Designing a minibinder for a Gloeothece phycobilisome protein

The starting design is an 85-residue minibinder that lays two helices against a phycobilisome protein from Gloeothece.

Target sequence: MLTQLSNLGLETDGRYASATELQFLKDYLETTEMRIKGYKKIRDQESEILNQLDEYKHNWKEDACHIGERDITERTHYDMIMHLRHSAASMLIGDLDRIREGMLIWFQTIARSFGFQKQAGITFYLLQDVIKLYMTPEEVDLILPTIQLCQVVVGS

Starting binder sequence: DDDDDDDFDSVYLRKIVRNAAIAARHLKKEAKKKNKKERKKVKKEIKKLIKLFLFAVEAIIRWNGGSSSFKRDILVEFLKYLKKI

The two are predicted to dock like this:
């Protein structure tokens, strides 16, 4: 949404946008209450979501908690705080470009350098199921594209 | 201390404020072409926009560790201004 607004500003220099050109903004605004409800659930239940994610990872059929001998559970937990907060902001604004360019590309480089792409992929995959415990299907639909982007960019 | 606050979150906050102003301007201009009922609908759309962007600001500032209180205050005052227009 922010990228679309920026492009609209450049394209309409010296004129006002048509109703057709504003339709994306109106469509976005129809989801206002859903986005705010979803955000508040993430904000108010951040610790519960992340602790539940740690439980899902420990019970997962593949080891997502180690790089070789090194236990990365605590480091991953703190990394996921950052990802969850940025994903919530991305959902509120409807803007995937900011999280991709400002965080995920950088974090992809780190994951490849230290060799935890598989563990990150599993973590973001499980997060998609964990958030369903805390949000309605309609709210999940608003944030799921962001979490799926995280999985693709950082995972494999 | 010697540079402006150009960290990633400050850049993003400025983008949010700029794009909120752009959106509000376009919605208000469209409203001038409409009857009273449609202008009232556009007012509701602008209120939704401001509310969404204020929550986005909250998300960034609250989770950024609190060092951005000055940026938060400026952004909140700007968004209050947008609500008035």
């Amino acid at each position: 949404m922010l990228t679309q607004l920026s492009n609209l500003g450049l394209e309409t220099d010296g004129r006002y946008a048509s109703a057709t050109e504003l339709q994306f903004l109106k469509d976005y605004l129809e989801t206002t209450e859903m986005r705010i409800k979803g955000y508040k659930k993430i904000r108010d239940q951040e610790s519960e979501i992340l602790n539940q994610l740690d439980e899902y990872k420990h019970n997962w059929k593949e080891d997502a908690c180690h790089i070789g001998e090194r236990d990365i559970t605590e480091r991953t937990h703190y990394d996921m705080i950052m990802h969850l907060r940025h994903s919530a902001a991305s959902m509120l604004i409807g803007d995937l470009d900011r999280i991709r360019e400002g965080m995920l590309i950088w974090f992809q480089t780190i994951a490849r350098s230290f060799g935890f792409q598989k563990q990150a992929g599993i973590t973001f995959y499980l997060l998609q199921d964990v958030i369903k415990l805390y949000m309605t299907p309609e709210e999940v639909d608003l944030i799921l594209p962001t979490i799926q982007l995280c999985q693709v960019v950082v995972g494999s | 201390d010697d540079d402006d606050d150009d960290d990633f979150d400050s850049v993003y906050l400025r983008k949010i404020v700029r794009n909120a102003a752009i959106a509000a301007r376009h919605l208000k201009k469209e409203a001038k072409k409409k009857n009273k009922k449609e202008r009232k609908k556009v007012k509701k759309e602008i209120k939704k926009l401001i509310k969404l962007f204020l929550f986005a600001v909250e998300a960034i500032i609250r989770w950024n560790g609190g060092s951005s209180s000055f940026k938060r205050d400026i952004l909140v005052e700007f968004l209050k201004y947008l609500k008035k227009i």

The binder's first helix runs past the target's Arg98, Leu2 and Leu5 to a loop carrying Tyr16. Its second helix follows a largely hydrophobic stretch of the target, including Leu29, Ile36, Tyr39, Leu92 and Ile93, and ends near Arg43 and Arg85. All structures and binding effects here are computational predictions, and none is a laboratory measurement. Each mutant is built on the best design so far and compared with it.

On the second helix, the binder's Glu58 hydrogen-bonds to the target's Tyr39 and forms a salt bridge with Arg43. Can you tell whether E58K makes this a weaker binder?

Prediction: Yes, a weaker binder, so the starting design stays. Lysine finds no steady partner. Reversing the charge beside an arginine probably trades attraction for repulsion.

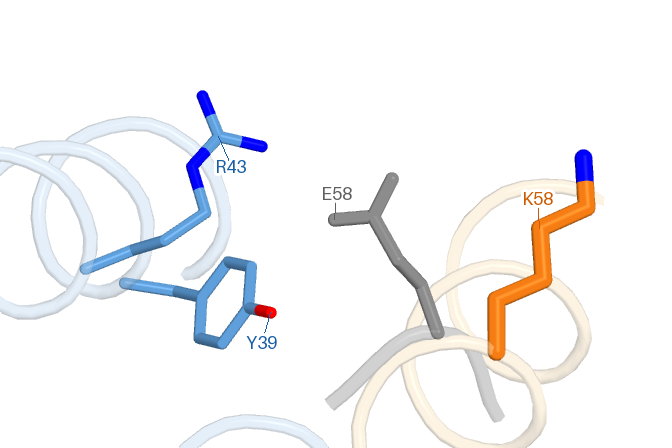
E58K beside the target's Tyr39 and Arg43, with the old side chain gray, the new one orange and target residues blue. Dashes in these pictures mark polar contacts in a single prediction; the description keeps to bonds found in a majority of the models.

The binder's Ile16 rests on the target's Ile93, Leu49 on Leu29, and Phe53 on Met1, Leu2 and Ile93. Do I16P, L49V and F53V together reduce affinity?

Prediction: Yes, affinity seems to fall sharply, and no reliable bound arrangement emerges. Proline can disrupt a helix, and the valines shorten hydrophobic side chains, but these effects cannot be separated here.

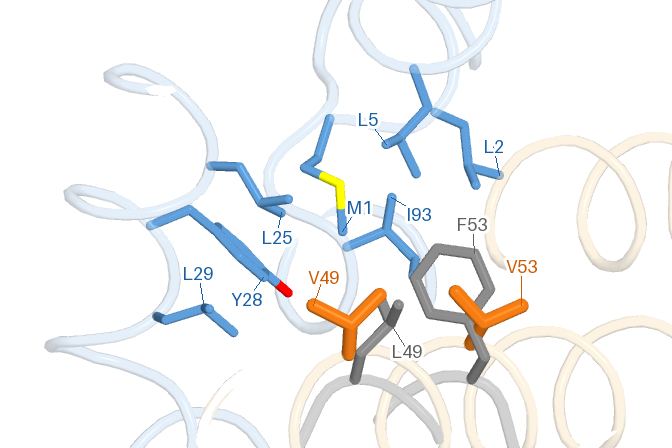
F53V and L49V near the target's Met1, Leu2, Leu29 and Ile93.

The binder's Asn19 touches the target's Leu2 and Leu5 and hydrogen-bonds to Ser6, while Phe53 sits against Met1, Leu2 and Ile93. Would you say that N19H with F53K improves affinity?

Prediction: No, affinity drops steeply, and the binder cannot be placed with confidence. A charged lysine among hydrophobic residues is a plausible cause, though the histidine may contribute.

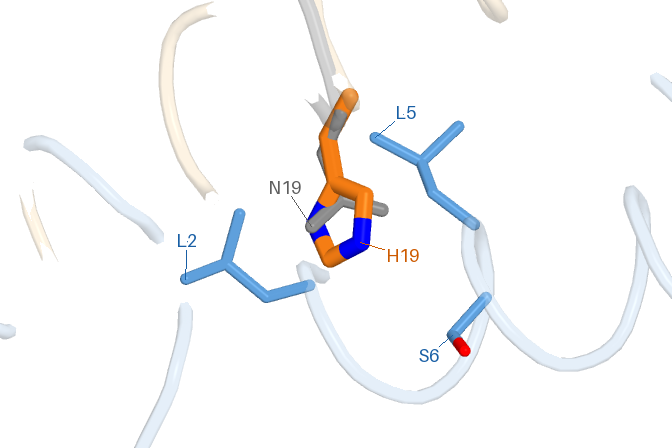
N19H beside the target's Leu2, Leu5 and Ser6.

The binder's Ala23 meets the target's Leu5 and Leu25, and its Glu30 touches Leu22 and pairs with Lys26. Its Leu52 nestles among the target's Tyr28, Thr32, Arg35 and Ile36. Is the binder improved by A23M, E30K and L52E?

Prediction: It appears not; binding worsens greatly, leaving no trustworthy complex. Crowding at position 23, repulsion at 30 and a buried charge at 52 could each be responsible.

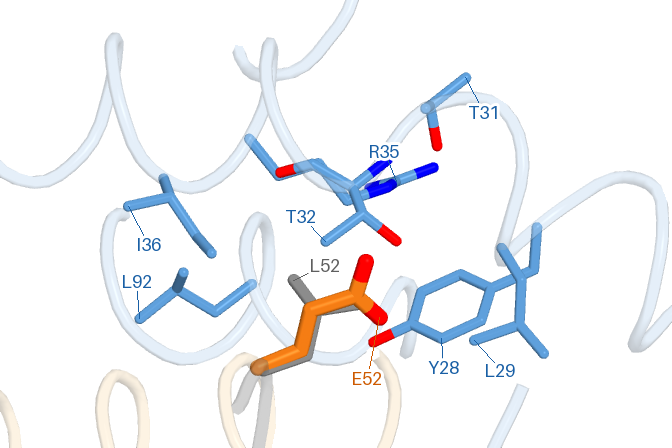
L52E, laid onto the earlier design's pose, among the target's Tyr28, Thr32, Arg35, Ile36 and Leu92.

The binder's His26 lies against the target's Tyr16, Ala17 and Leu22, hydrogen-bonding to the Ala17 backbone. Its Arg62 touches the target's Arg43. If H26D and R62W were made, would binding suffer?

Prediction: No, binding would improve, and this mutant becomes the best design so far. Asp26 keeps the same neighbors without the hydrogen bond. Trp62 spreads across the target's Tyr39, Arg43, Arg85 and Ala88, and its backbone hydrogen-bonds to Arg85. Elsewhere, the binder's Glu30 loses its salt bridge. Replacing a positive charge among arginines with a broad ring may explain the gain, although neither mutation is tested alone.

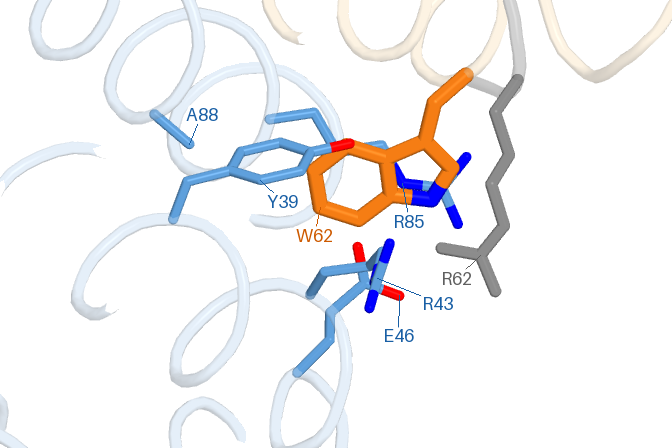
R62W among the target's Tyr39, Arg43, Arg85 and Ala88.

The binder's Glu58 still engages the target's Tyr39 and Arg43. I wonder, does E58D make for a weaker binder?

Prediction: Not weaker, just about equivalent, so Glu58 stays. Aspartate preserves both the hydrogen bond and the salt bridge. Taken with the lysine result, this suggests that charge matters more here than length.

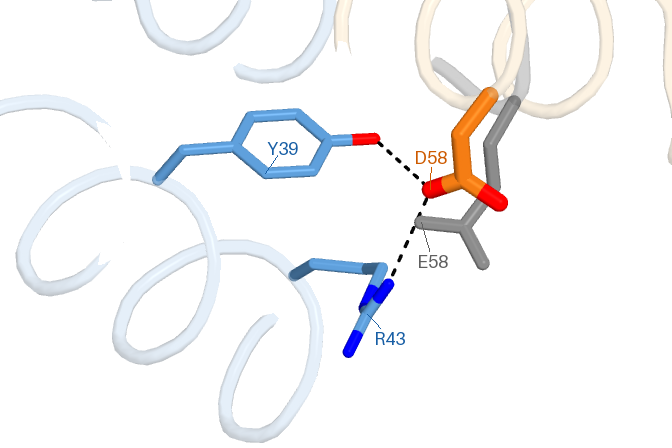
E58D beside the target's Tyr39 and Arg43.

The binder's Leu49 touches the target's Leu29, Leu52 contacts Tyr28, Thr32, Arg35 and Leu92, and Glu58 holds Tyr39 and Arg43. Do L49N, L52M and E58R reduce affinity?

Prediction: Yes, affinity seems to decrease greatly, with no dependable binding position. Arginine repeats the charge reversal seen with E58K, and asparagine puts a polar group against leucine. Methionine's part is unknown.

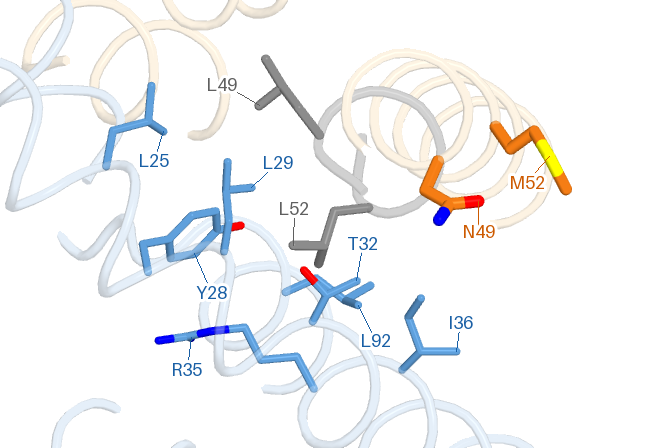
L52M and L49N, laid onto the earlier design's pose, near the target's Tyr28, Leu29, Thr32 and Leu92.

At the end of the second helix, the binder's Trp63 leans on the target's Arg85, His86, Ala89 and Arg98. Could you tell me whether W63E improves affinity?

Prediction: Yes, affinity improves, and Glu63 is carried forward. It stays against the target's Arg85 and His86 and adds a salt bridge to Arg98, which the binder's Ile60 now touches too. In this positively charged neighborhood, an acid appears to be worth more than a large ring.

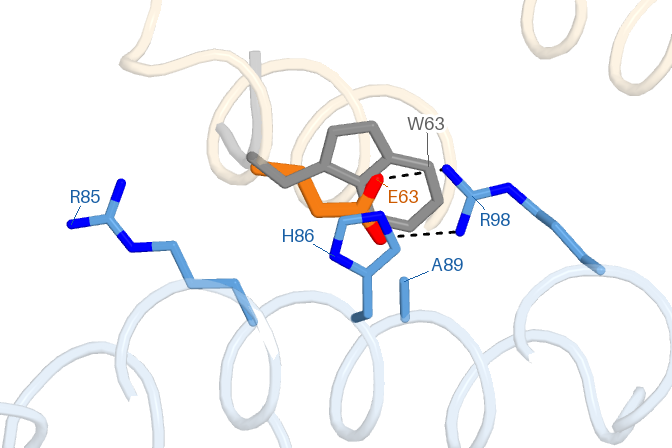
W63E among the target's Arg85, His86, Ala89 and Arg98.

The binder's Lys51 forms a salt bridge with the target's Glu33 and brushes Ile36. Is the binder improved by K51E?

Prediction: It appears not; binding hardly changes, and Lys51 stays. Glutamate loses the salt bridge but still touches Ile36. The charge pair may add little, as often happens where water can reach.

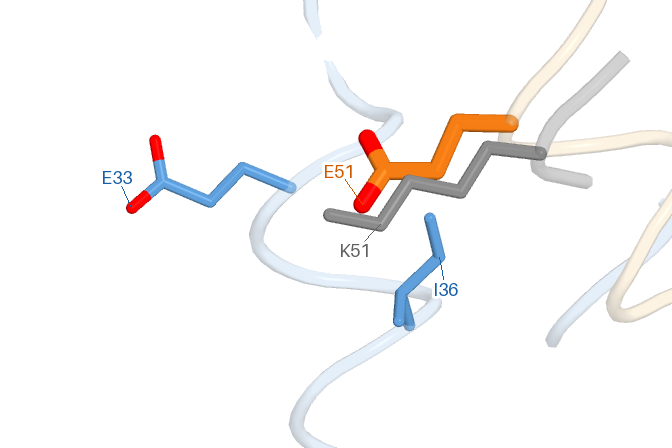
K51E beside the target's Glu33 and Ile36.

On the first helix, the binder's Glu30 now rests against the target's Ala19. If E30F were made, would binding suffer?

Prediction: Yes, binding would suffer, so Glu30 stays. Phenylalanine touches the same alanine and gains nothing else. The contacts do not explain the loss.

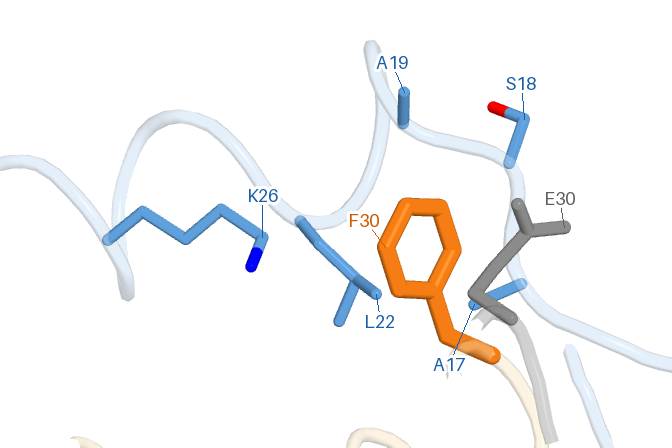
E30F near the target's Ala19, Leu22 and Lys26.

The binder's Tyr12 lies against the target's Ile93 and Arg98 and hydrogen-bonds to Asp95. Its Glu58 touches the target's Tyr39 and pairs with Arg43. Can you tell whether Y12F with E58A makes a weaker binder?

Prediction: Yes, a far weaker one, with no convincing bound structure. The mutations remove the hydroxyl that can bond to Asp95 and the acid that pairs with Arg43. Either loss, or both, could be decisive.

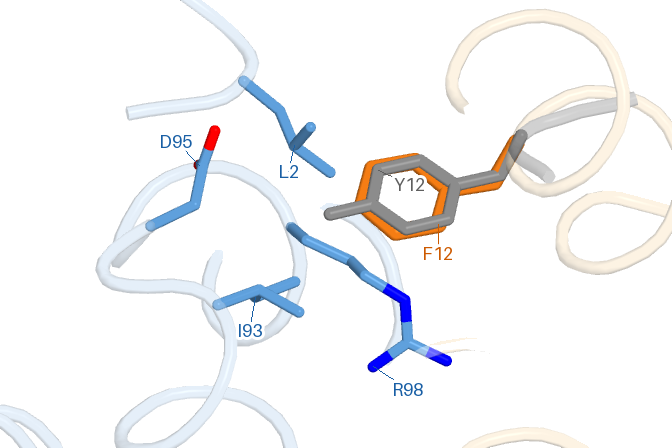
Y12F near the target's Leu2, Ile93, Asp95 and Arg98.

The binder's Tyr12 has those same partners, Ile93, Asp95 and Arg98, while its Ala23 only grazes the target's Leu5 and Leu25. Do Y12W and A23L reduce affinity?

Prediction: Yes, affinity seems to decrease greatly, and neither is kept. Trp12 touches the target's Leu2 and Arg98 but lacks the bond to Asp95, and Leu23 reaches Leu5, Leu22 and Leu25. The missing hydrogen bond or the extra bulk may outweigh the added packing.

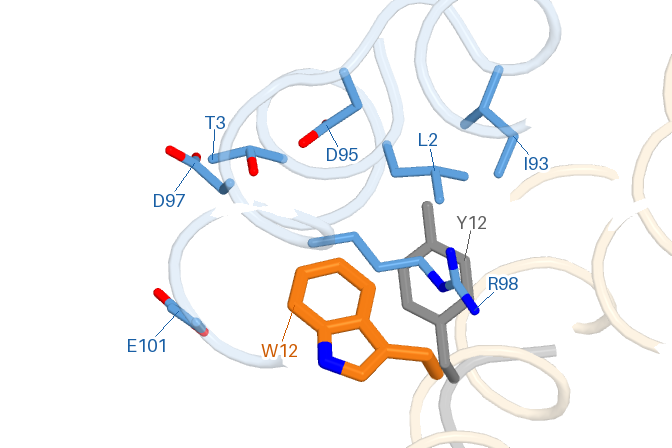
Y12W near the target's Leu2, Ile93, Asp95 and Arg98.

The binder's Leu49 sits against the target's Leu29. Would you say that L49M improves affinity?

Prediction: No, affinity is about steady, and Leu49 stays. Methionine reaches the target's Leu25 as well as Leu29, while the binder's Glu45 slips off Leu29. One long hydrophobic side chain seems to serve as well as the other.

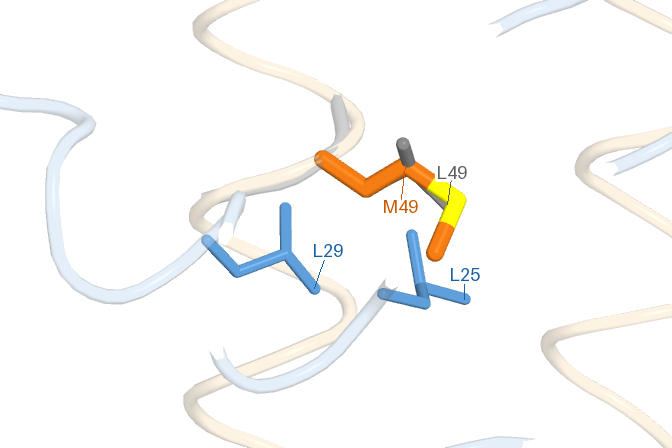
L49M beside the target's Leu25 and Leu29.

The binder's Asn19 now touches only the target's Leu5, and Lys51 contacts Glu33 and Ile36. Is the binder improved by N19H and K51H?

Prediction: It appears not; little changes, and neither is adopted. His19 meets the target's Leu5 and Ser6, while His51 keeps Ile36 and loses the salt bridge. That bridge again looks dispensable. Tolerance of His19 also points toward F53K as the trouble in their earlier pairing, though the surrounding design has since changed.

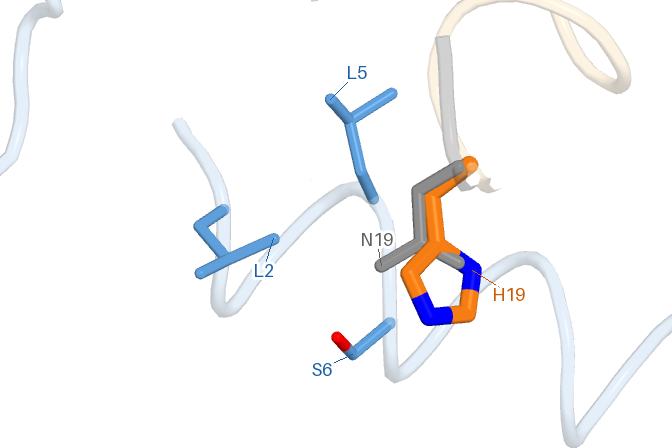
N19H near the target's Leu2, Leu5 and Ser6.

The binder's Asn19 rests on the target's Leu5, and its Glu45 touches Leu29 close to the like charge of the target's Glu30. If N19T and E45W were made, would binding suffer?

Prediction: Yes, binding would suffer, so both are set aside. Thr19 touches the target's Leu2 and Leu5. Trp45 lies against Lys26 and Leu29 and hydrogen-bonds to the target's Glu30, while the binder's own Glu30 regains its salt bridge with Lys26. These contacts look favorable and leave the decline unexplained.

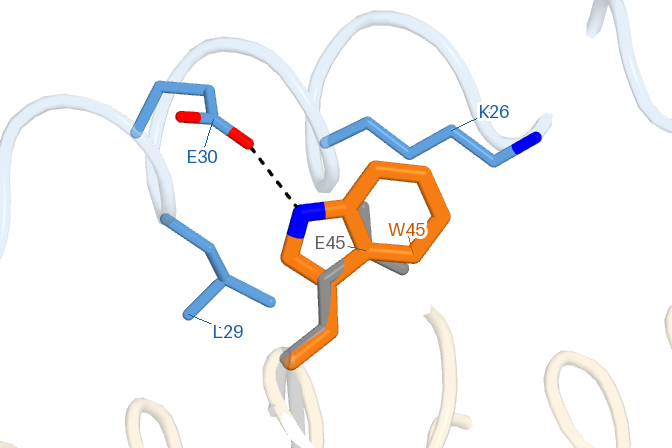
E45W beside the target's Lys26, Leu29 and Glu30.

The binder's Phe8 lies on the target's Arg98 and Gly102, Lys29 on Tyr16, and Ala56 on Ile93. I wonder, do F8G, K29H and A56K make for a weaker binder?

Prediction: Not weaker; stronger, in fact, and all three are carried forward. Gly8 has no lasting contact, and His29 stays on the target's Tyr16. Lys56 keeps Ile93 and hydrogen-bonds to the Ala89 backbone, despite coming near the positive Arg98. That new bond may help, but the gain belongs to the set as a whole.

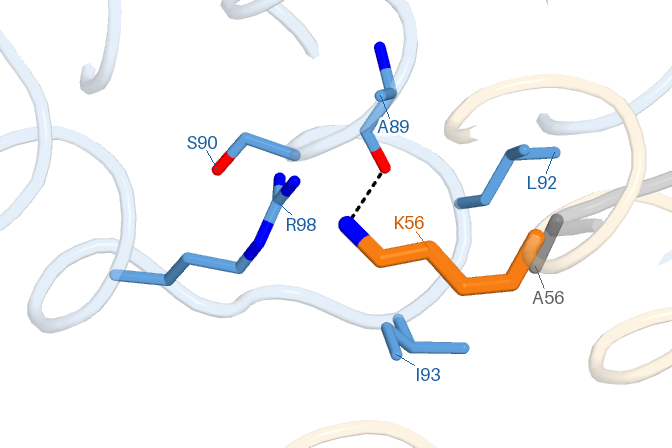
A56K near the target's Ala89, Ile93 and Arg98.

The binder's Phe53 presses against the target's Leu2 and Ile93. Does F53H reduce affinity?

Prediction: Yes, affinity seems to decrease, so Phe53 stays. Histidine merely skims the target's Leu5. Despite a few new contacts elsewhere, the binder's Tyr12 loses its hydrogen bond to Asp95, and Asp26 loses one it had formed with the Ala17 backbone. A large nonpolar ring probably suits this patch best, consistent with the valine and lysine mutants.

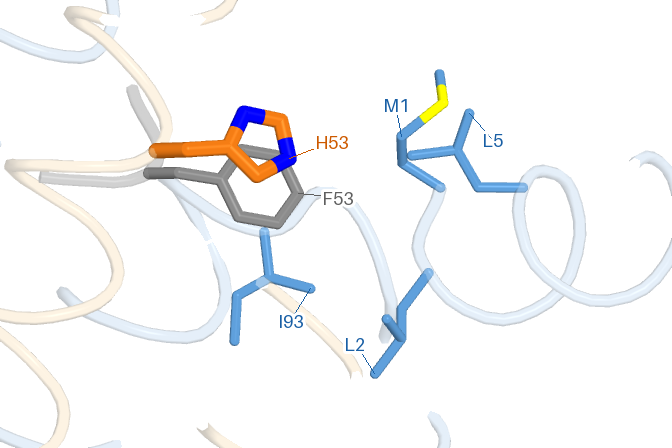
F53H near the target's Met1, Leu2, Leu5 and Ile93.

The best design overall carries F8G, H26D, K29H, A56K, R62W and W63E. It is predicted to bind far better than the starting design, and its interface is modelled with confidence.

Final binder sequence: DDDDDDDGDSVYLRKIVRNAAIAARDLKHEAKKKNKKERKKVKKEIKKLIKLFLFKVEAIIWENGGSSSFKRDILVEFLKYLKKI

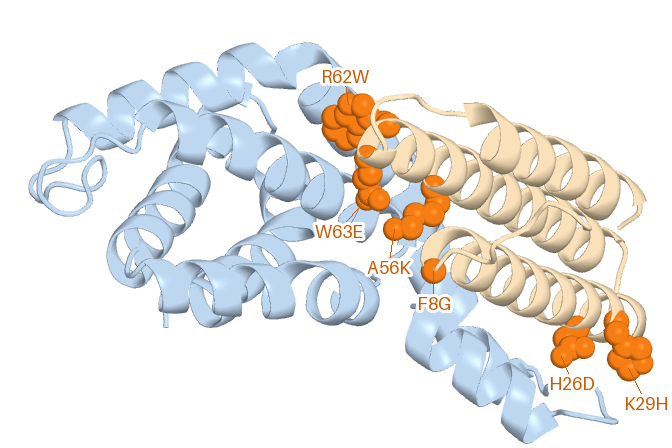
The final complex, with the target pale blue, the binder pale orange and side chains that differ from the start as orange spheres.

For this target, the predictions favor a hydrophobic center with acids facing its arginines. The binder's Phe53 covers the target's Leu2 and Ile93, and either leucine or methionine at binder position 49 covers Leu29. The binder's Leu52 and Phe55 fill the surface around Ile36 and Leu92, though neither is tested alone. The clearest polar preferences are an acid at binder position 58, facing Tyr39 and Arg43, and glutamate at 63, facing Arg98.

Mutations made in groups give less certain support to the binder's Tyr12 bonding to Asp95, Trp62 lying between Arg43 and Arg85, Lys56 reaching the Ala89 backbone, and Asp26 beside the Tyr16 loop. Binder position 51 appears tolerant, and position 19 accepts histidine.

The predictions argue against a positive charge at binder position 58, a smaller or polar residue at 53, and phenylalanine at 30. Proline in the first helix and bulk at 23 are also suspect. Extra contacts alone do not reliably improve predicted binding.